# Reading a Helical Binder Against an SOS Response-Associated Peptidase

The target is an SOS response-associated peptidase from Pseudomonas, and the binder is a small helical protein of 85 residues.

Target sequence: MCGRFVQAAAPGAYVKPLSLQGELFGEVSDTQIERYNVAPSTAVWVLTSEEGGARSQTLRWGWAPHWVKGGKPPAINARAETLWTSKYWSAARHHRLIVPADGWYEWVAAEGKQPYYIHATNQAPLFFAAVGLYPTQTRVEQNDDGFAIVTGAADAGLLNIHDRRPLVLPPAVATEWLDNATPTERIEEIAALSGLAADAFTWHQVGKPVGNVKNQGESLIEAST

Starting binder, the first parent sequence: MSELSEEEREATEKKKSAIIDALVEAGVSEIAAYHLRQISPEEFAAILANREEAEEWFEALVLASSGGDEEEAERMRRIFRRFLQ

Predicted structure:
């Protein structure tokens, strides 16, 4: 499960590797975001699909369909295997976004819920595939706007876990995911086949303070020995 | 809303922990366990105070965390019903 991540760089640093086509709506700051413990229910900086390009905005992490009454728990992950067929996702599955990140945390139950920080071997930004509802040029902000990160089965080699992991896209594929013109068949193929494999990542143990969402700061990603 | 006595708070936390343990033992959705860990004892007690509200809250949790896997959803429902009795 991807339930915590790091988004610490400036928005401009996340946009640069994507080579987006068309217009980029919204402000793209050069100020570092500096979030080392991003948690569900918080507003996250994201890139959303837009007619004629993409949009920079903040969006709540967590989404539920409108027929789920307020005050109920929203989904934070969407399983790639059922995203296209589940009634739960029918309103969101065609509204794609990318969540840039520096890395994410996983807790290994077999090690007493030891937290690990996972990031690219080359330290490049990660681009999580996501779906949701959000403001566009033709849609105004709604109270139930939000997103969920697309997940797949964990690779054998990624922390030797056999549960879920985020769908992390290479930059060119992330650009395809954002593009409204990309055919549905290609989007489904991306979700099934085009994520980075476990050998793209490295990880290290971090201190247990990251478990508390109120703890913040750069020290959270430091290796614990 | 009302504050819990120390005894009520402790009983509510024990019930929440028992549900989390049942989910973990069954190997069912870490997302459901995550949401239960995040909710305060006061909020959880308020949810449990009305059976209909509790049933709706847990059903929303099932939908949010099962990802369209009906077998997993049904296993979660069976676990939750044991604790709503």
């Amino acid at each position: 499960m991807c339930g915590r991540f790091v988004q610490a760089a400036a928005p401009g640093a996340y946009v640069k590797p994507l080579s987006l086509q068309g217009e980029l709506f919204g402000e793209v700051s050069d100020t570092q975001i500096e979030r080392y413990n991003v948690a569900p229910s918080t507003a996250v900086w994201v890139l959303t699909s837009e007619e004629g390009g993409a949009r920079s905005q903040t969006l709540r992490w967590g989404w539920a369909p409108h027929w789920v009454k307020g005050g109920k728990p929203p989904a934070i992950n969407a399983r790639a295997e059922t995203l296209w067929t589940s009634k739960y996702w029918s309103a969101a599955r065609h509204h794609r976004l990318i969540v840039p990140a520096d890395g994410w945390y996983e807790w290994v139950a077999a090690e007493g819920k030891q937290p690990y920080y996972i990031h690219a071997t080359n330290q490049a930004p990660l681009f999580f595939a996501a779906v949701g509802l959000y403001p566009t040029q033709t849609r105004v902000e709604q109270n139930d706007d939000g997103f969920a990160i697309v997940t797949g089965a964990a690779d054998a080699g990624l922390l030797n876990i056999h549960d879920r992991r985020p769908l992390v896209l290479p930059p060119a594929v992330a650009t395809e995911w954002l593009d409204n013109a990309t055919p549905t068949e290609r989007i489904e193929e991306i979700a099934a086949l085009s994520g980075l494999a476990a050998d793209a990542f490295t990880w290290h143990q971090v201190g247990k303070p990251v478990g508390n969402v109120k703890n913040q700061g750069e020290s959270l990603i430091e290796a614990s020995t | 809303m009302s504050e819990l006595s120390e005894e009520e708070r402790e009983a509510t936390e024990k019930k929440k922990s028992a549900i989390i343990d049942a989910l973990v033992e069954a190997g069912v959705s870490e997302i459901a366990a995550y949401h239960l860990r995040q909710i305060s004892p006061e909020e959880f007690a308020a949810i449990l105070a009305n059976r209909e509200e509790a049933e709706e809250w847990f059903e929303a949790l099932v939908l949010a965390s099962s990802g369209g896997d009906e077998e997993e959803a049904e296993r979660m429902r069976r676990i939750f019903r044991r604790f709503l009795q």

Every structure and every change in binding described here is computed by a model; none has been measured.

## Helices 2 and 4 across the target's M1 and K72

Round 1 makes one mutation, Y34E. Y34 sits on the binder's helix 2, where its ring rests against M1, P40 and I76 of the target, a largely nonpolar group. Glutamate is smaller across, has no ring and carries a negative charge. Y34E is predicted to be a large loss for binding, so the parent sequence stays as it is. The model does not settle on a reliable placement for the variant, which leaves its new contacts unknown. A likely reason is that a charged side chain makes a poor substitute for an aromatic ring among nonpolar neighbors.

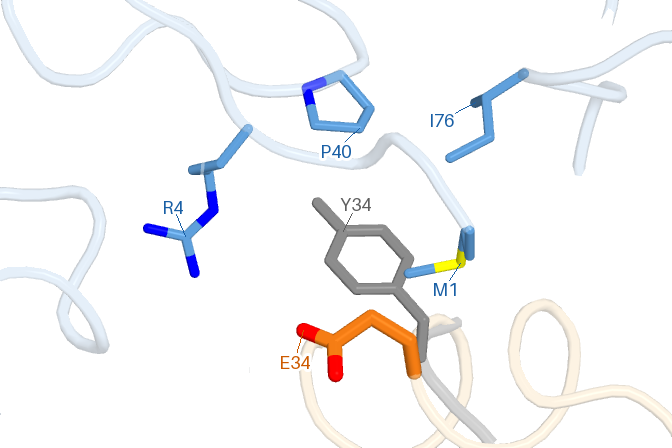
Y34E, with the variant laid onto the parent's pose: the old side chain is gray, the new one orange, and the target's M1, R4, P40 and I76 blue. Throughout, dashed lines are the polar contacts of just the one model drawn; some don't hold up in repeat predictions, and the text doesn't count them.

Round 2 moves to helix 4 with A60Y. In the parent sequence, the small methyl group of A60 lies against the target's K72. Tyrosine adds a large ring at the same point. If A60Y is tested, it should, by this prediction, come out far behind the parent sequence, which is therefore kept. No dependable arrangement of the new ring emerges from the model. The probable difficulty is size: a bulky side chain may not fit where alanine lets the helix lie close to the target.

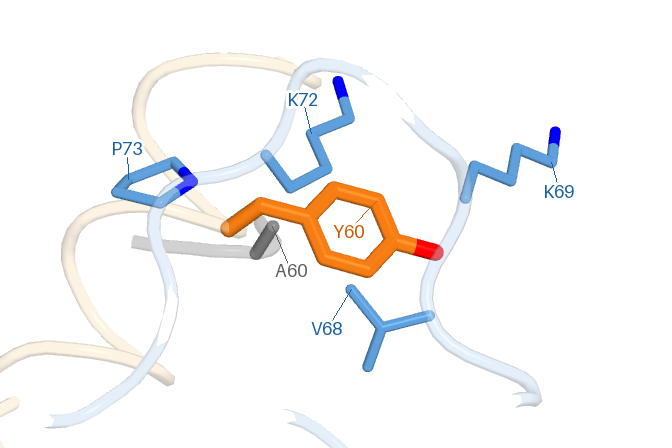
A60Y on helix 4, with the target's V68, K69, K72 and P73.

Round 3 combines two mutations, I31V on helix 2 and W57L on helix 4. I31 touches the target's M1 and N77, while W57 spreads over K72 and P73. Valine is slightly shorter than isoleucine; leucine is much smaller than tryptophan and has no ring. All told, the I31V, W57L variant is predicted to bind the target much more weakly, and the parent sequence is unchanged. Neither new side chain can be placed with confidence. Both mutations remove nonpolar bulk, which may contribute to the loss, but this pair cannot show how much belongs to each.

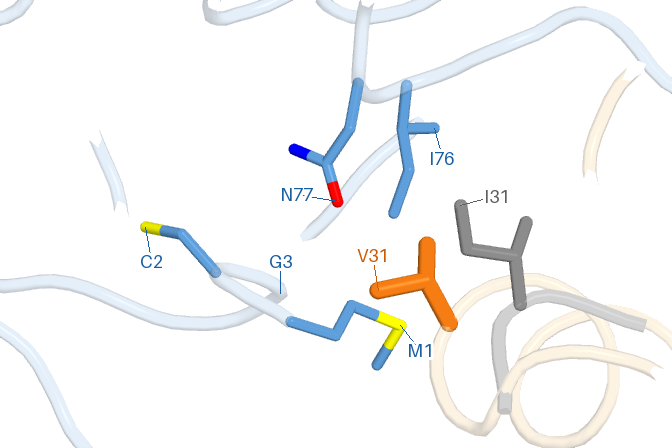
I31V, with the variant laid onto the parent's pose, near the target's M1, I76 and N77.

## Helix 4's leucine and the proline pair

Round 4 is L63I, a change between two side chains of equal size and similar greasiness. L63 lies on helix 4 and reaches the target's W67 and Y88, two aromatic residues. L63I is predicted to be a large loss for binding, so leucine remains in the parent sequence. The variant's position at the target is too uncertain to list its contacts. Since size and polarity hardly change, shape is the likelier cause: isoleucine branches closer to the backbone and may not fill the same space.

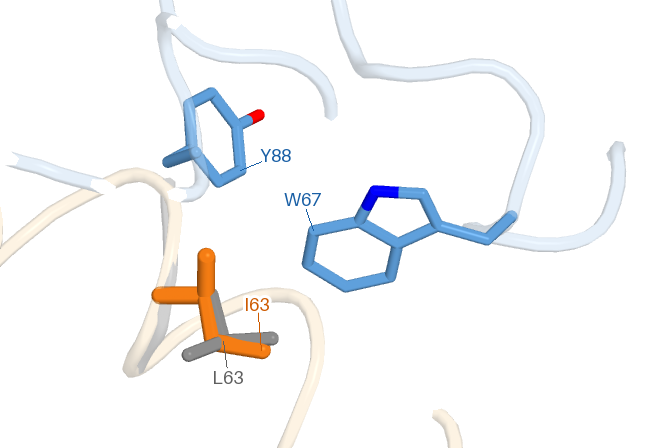
L63I, with the variant laid onto the parent's pose, beside the target's W67 and Y88.

Round 5 pairs H35I with G67Y. H35, on helix 2, lies against the target's P73 and P74, and its side chain hydrogen-bonds to the backbone of P74. G67 sits in the loop after helix 4 and uses its own backbone to hydrogen-bond to T82. If the H35I, G67Y variant is tested, the expectation is that it will come out far behind the parent sequence, which carries on unaltered. The model offers no firm view of either replacement. Isoleucine cannot make the hydrogen bond that histidine's side chain makes, a plausible part of the cost, though the share due to G67Y remains open.

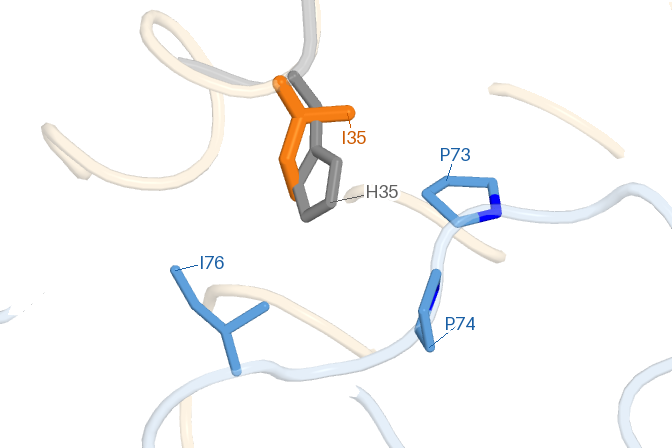
H35I, with the variant laid onto the parent's pose, near the target's P73, P74 and I76.

Round 6 returns to position 57 with W57I alone. In the parent sequence, W57 still covers K72 and P73 of the target. Isoleucine is nonpolar too, but smaller and without a ring. All told, the W57I variant is predicted to bind the target much more weakly, and tryptophan stays. Again, the new contacts cannot be read with any assurance. The result suggests that being nonpolar is not enough here; an aromatic face may matter beside a proline and a lysine.

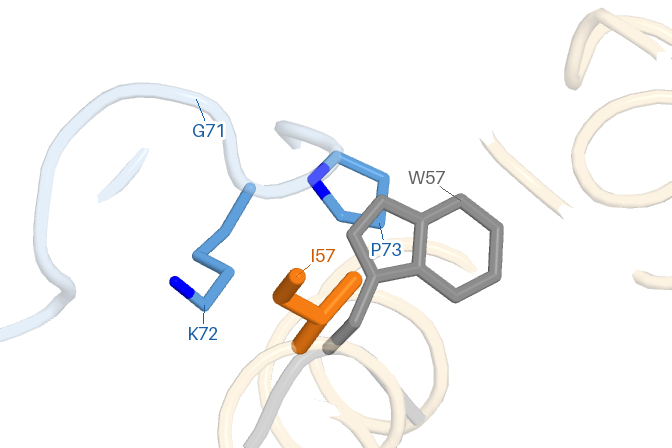
W57I, with the variant laid onto the parent's pose, next to the target's G71, K72 and P73.

## Small residues on helix 4 and the loop after it

Round 7 brings together R37N on helix 2 and A60G on helix 4. R37 stands near the target's K113, two positive charges close to each other, while A60 rests on K72. Asparagine removes the binder's charge, and glycine removes alanine's methyl group. The R37N, A60G pair is predicted to be a clear loss for binding, and the parent sequence keeps both original residues. How the altered residues would sit against the target is unresolved. Losing the methyl that touches K72 may be part of the cost, but the pair does not reveal whether relieving the charge clash helps or hurts.

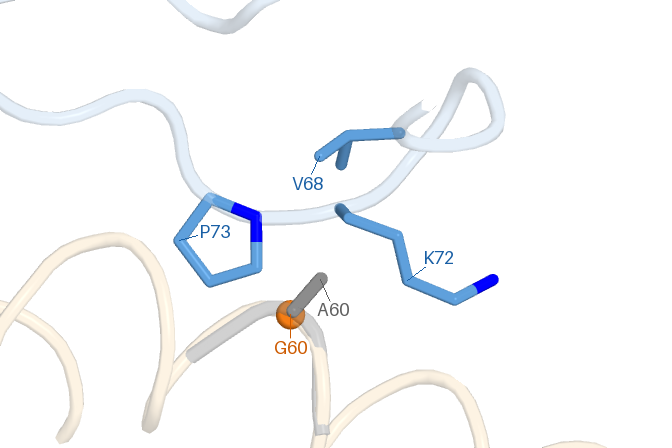
A60G on helix 4, with the target's V68, K72 and P73.

Round 8 makes W57M and G67T together. W57 contacts the target's K72 and P73, and G67 contributes its backbone hydrogen bond to T82. Methionine is long, flexible and nonpolar, without a ring; threonine adds a side chain where glycine has none. If the W57M, G67T variant is tested, it should, according to the model, come out far behind the parent sequence, and neither mutation is kept. No trustworthy contacts are available for the new residues. The loss of the aromatic ring is one reasonable explanation, but G67T has not been separated from it.

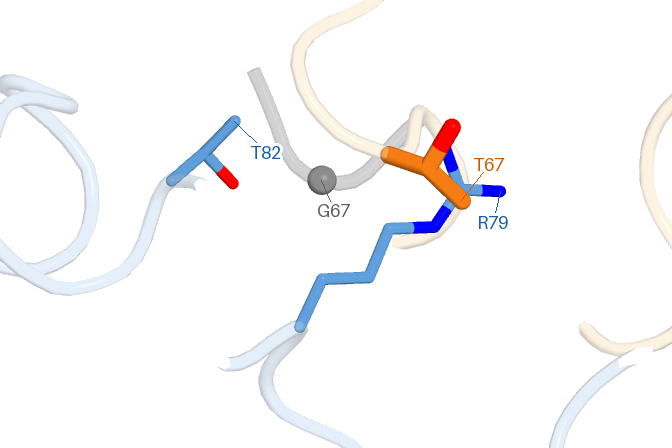
G67T, with the variant laid onto the parent's pose, near the target's R79 and T82.

Round 9 is A64D, one turn of helix 4 beyond A60. A64 touches P74 and A75 of the target with its small methyl group. Aspartate is somewhat larger and negatively charged. All told, the A64D variant is predicted to bind the target much more weakly, so alanine holds its place. The model cannot say with confidence where the aspartate would go. A charge set against a proline and an alanine probably gives up its contact with water and gains little in return.

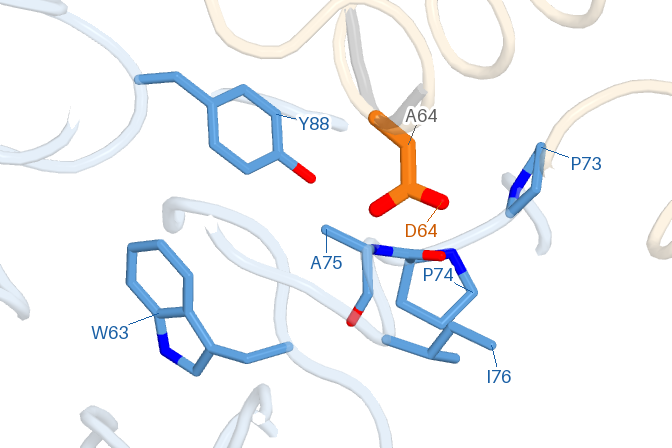
A64D, with the variant laid onto the parent's pose, among target residues including P74, A75 and I76.

Round 10 alters two neighbors, L63E and A64L. L63 reaches the target's W67 and Y88, and A64 lies against P74 and A75. The first mutation puts a charge in place of a nonpolar side chain; the second puts a larger nonpolar side chain in place of a small one. The L63E, A64L pair is predicted to be a large loss for binding, and the parent sequence is retained. The resulting contacts are not resolved. Glutamate is a doubtful partner for the nonpolar surface that leucine covers, but the added bulk at position 64 could equally be responsible.

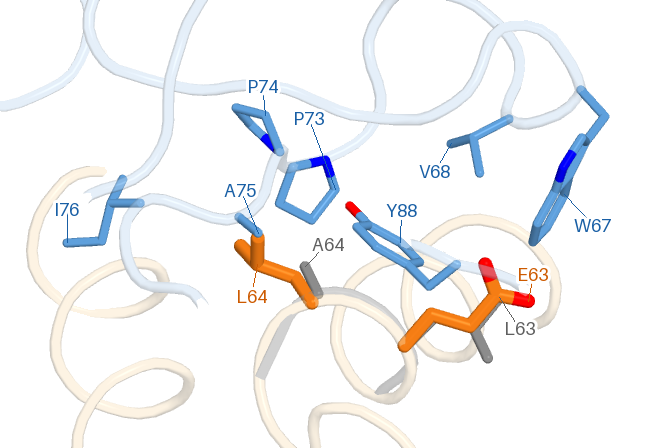
L63E and A64L, with the variant laid onto the parent's pose, near the target's W67, P74, A75 and Y88.

Round 11 places a negative charge at position 60 with A60D. A60 packs against K72, a positively charged target residue, so simple charge pairing would seem to favor aspartate. If A60D is tested, the forecast is that it will come out far behind the parent sequence; alanine is kept. There is no dependable picture of the aspartate's surroundings. Opposite charge alone evidently does not rescue the variant in the model, perhaps because this close-packed spot suits a small, nonpolar side chain better than a charged one.

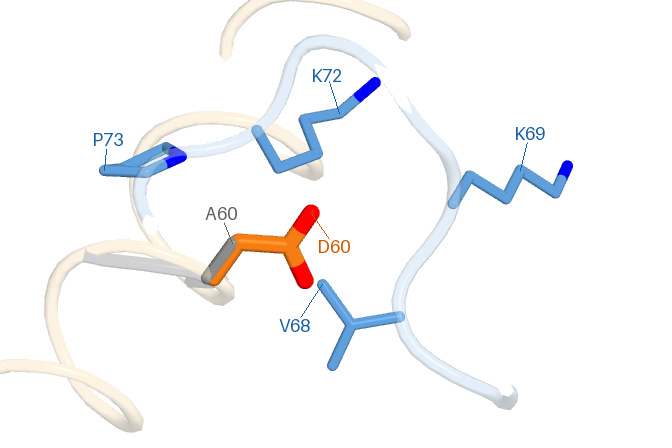
A60D, with the variant laid onto the parent's pose, near the target's V68, K69, K72 and P73.

## Around V213, A75, P73 and M1

Round 12 is Q38E on helix 2. Q38 lies at the margin of the interface, with only a faint contact to the target's V213. Glutamate is nearly the same size as glutamine but carries a negative charge. All told, the Q38E variant is predicted to bind the target more strongly, and it becomes the new parent sequence. E38 has the same faint contact with V213 as before, so the contacts do not explain the gain. The added negative charge may be favored by the positively charged residues elsewhere on this target surface, but that is only an inference.

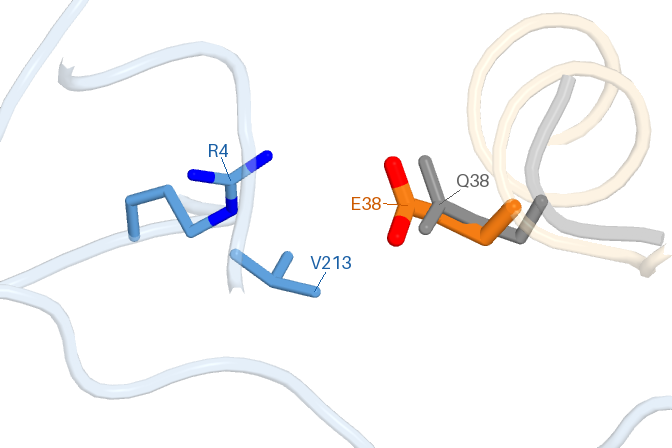
Q38E on helix 2, with the target's R4 and V213.

Round 13 tests A64L by itself, now in the sequence carrying E38. Here A64 packs against the target's A75. A64L is predicted to be a large loss for binding, and the parent sequence with A64 remains. The leucine's placement is uncertain. With L63 intact, this round isolates the larger side chain at position 64, and its extra bulk is the likely problem.

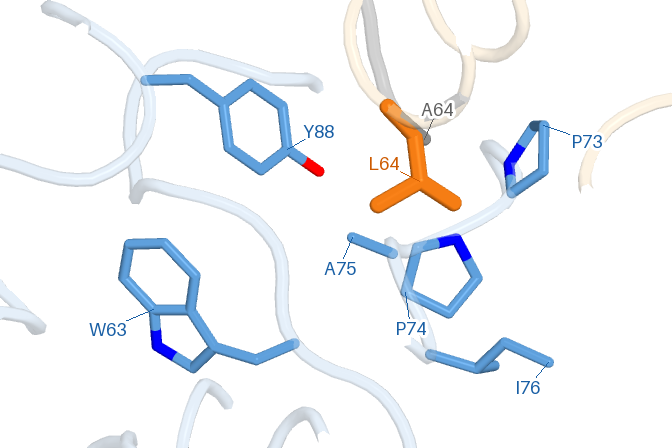
A64L, with the variant laid onto the parent's pose, near the target's P74, A75 and I76.

Round 14 joins W57Y on helix 4 with R81E on helix 5. W57 covers K72 and P73, whereas R81 has no lasting contact with the target. Tyrosine keeps an aromatic ring, and glutamate reverses the charge at position 81. If the W57Y, R81E variant is tested, it should, on this prediction, come out ahead of the parent sequence, so both mutations are carried forward. Y57 retains P73 but not K72, and E81 still touches nothing steadily. Elsewhere, E30 loses M1, A60 loses K72, and E53 loses its salt bridge with K72. These contacts do not account for the gain, nor can it be divided between the two mutations.

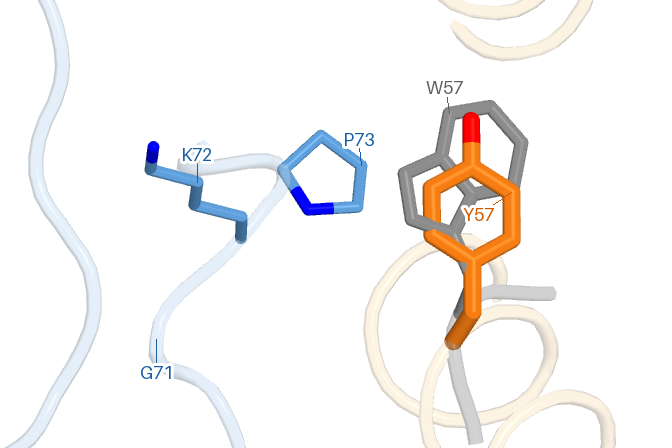
W57Y on helix 4, with the target's G71, K72 and P73.

Round 15 combines I31D on helix 2 with E72N on helix 5. I31 packs against the target's M1 and N77, and E72 forms a salt bridge with R79. All told, the I31D, E72N variant is predicted to bind the target no differently, and the parent sequence is left as it stands. D31 keeps M1 but loses N77. N72, which has no charge to pair with R79, makes no steady contact, and the backbone hydrogen bonds from S65 and S66 to R79 also disappear. A benefit at one position may offset a cost at the other, but the pair cannot establish this.

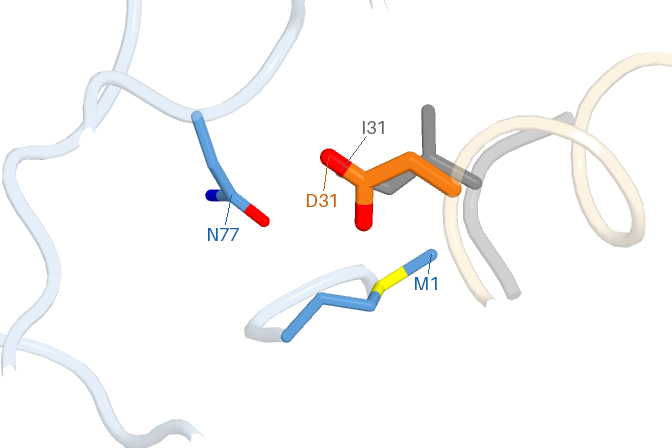
I31D on helix 2, with the target's M1 and N77.

Round 16 makes I31E alone. I31 again starts from its contacts with the target's M1 and N77. Glutamate carries the same charge as aspartate on a longer side chain. I31E is predicted to be a gain for binding and joins the parent sequence. E31 keeps M1, exchanges N77 for I76, and hydrogen-bonds through its side chain to the backbone of I76; Y57 also regains contact with K72. The new hydrogen bond is a reasonable source of the gain.

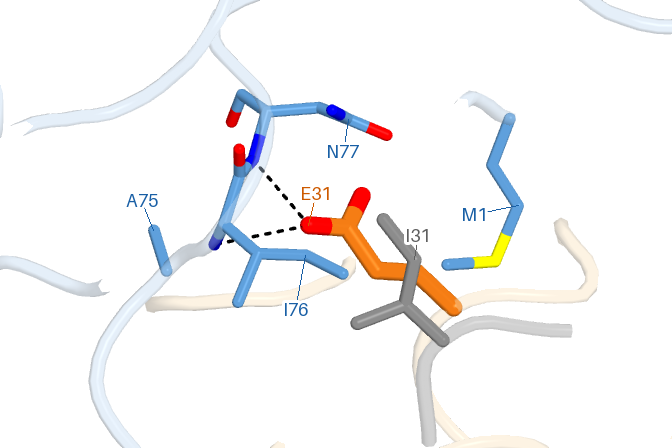
I31E on helix 2, with the target's M1, A75, I76 and N77.

## The complete interface

The best design overall is the sequence from round 16. It carries I31E, Q38E, W57Y and R81E, and is predicted to bind far more strongly than the starting binder.

Final binder: MSELSEEEREATEKKKSAIIDALVEAGVSEEAAYHLREISPEEFAAILANREEAEEYFEALVLASSGGDEEEAERMRRIFERFLQ

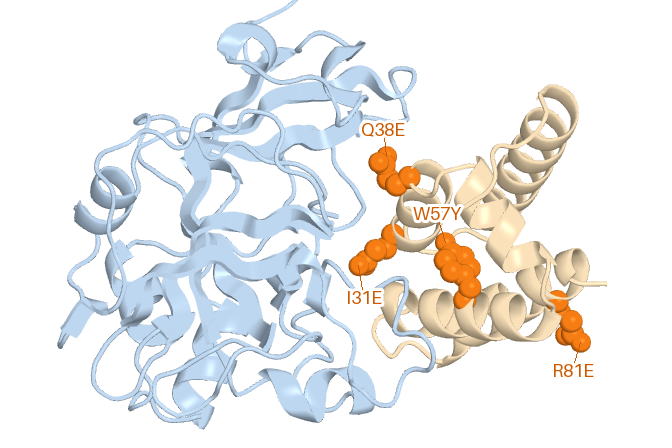
The whole final complex, with the target pale blue, the binder pale orange, and the side chains that differ from the start shown as orange spheres.

## What this target wants from a binder

The predictions favor two helices that meet the target with well-fitted, mostly nonpolar side chains, supported by polar contacts at particular points. On helix 2, position 34 suits an aromatic residue against M1, P40 and I76; the one charged replacement fares badly. Position 31 accepts glutamate, which can hydrogen-bond to the backbone of I76. Histidine at 35 joins proline contact with a hydrogen bond to P74, though its value has been tested only alongside a change at G67.

On helix 4, position 57 favors an aromatic ring beside P73 and K72. Isoleucine fails there alone, leucine and methionine fail in pairs, and tyrosine succeeds together with R81E. Position 63 calls for leucine against W67 and Y88, since even isoleucine is costly. Positions 60 and 64 favor alanine: larger or charged side chains are predicted to do harm at both, and glycine at 60 appears in a weaker pair.

Negative charge helps only in the right place. In the final model, E43 pairs with K72 and E72 with R79, while the backbones of S65 and S66 also hydrogen-bond to R79. Q38E suggests a benefit from charge at the margin, without a contact that explains it. The same charge at 34, 60 or 64 is best avoided. G67 is prudent to keep for its backbone bond to T82, although both replacements there came with other mutations. R37 remains close to K113, an unfavorable pairing of like charges whose best remedy is still unsettled.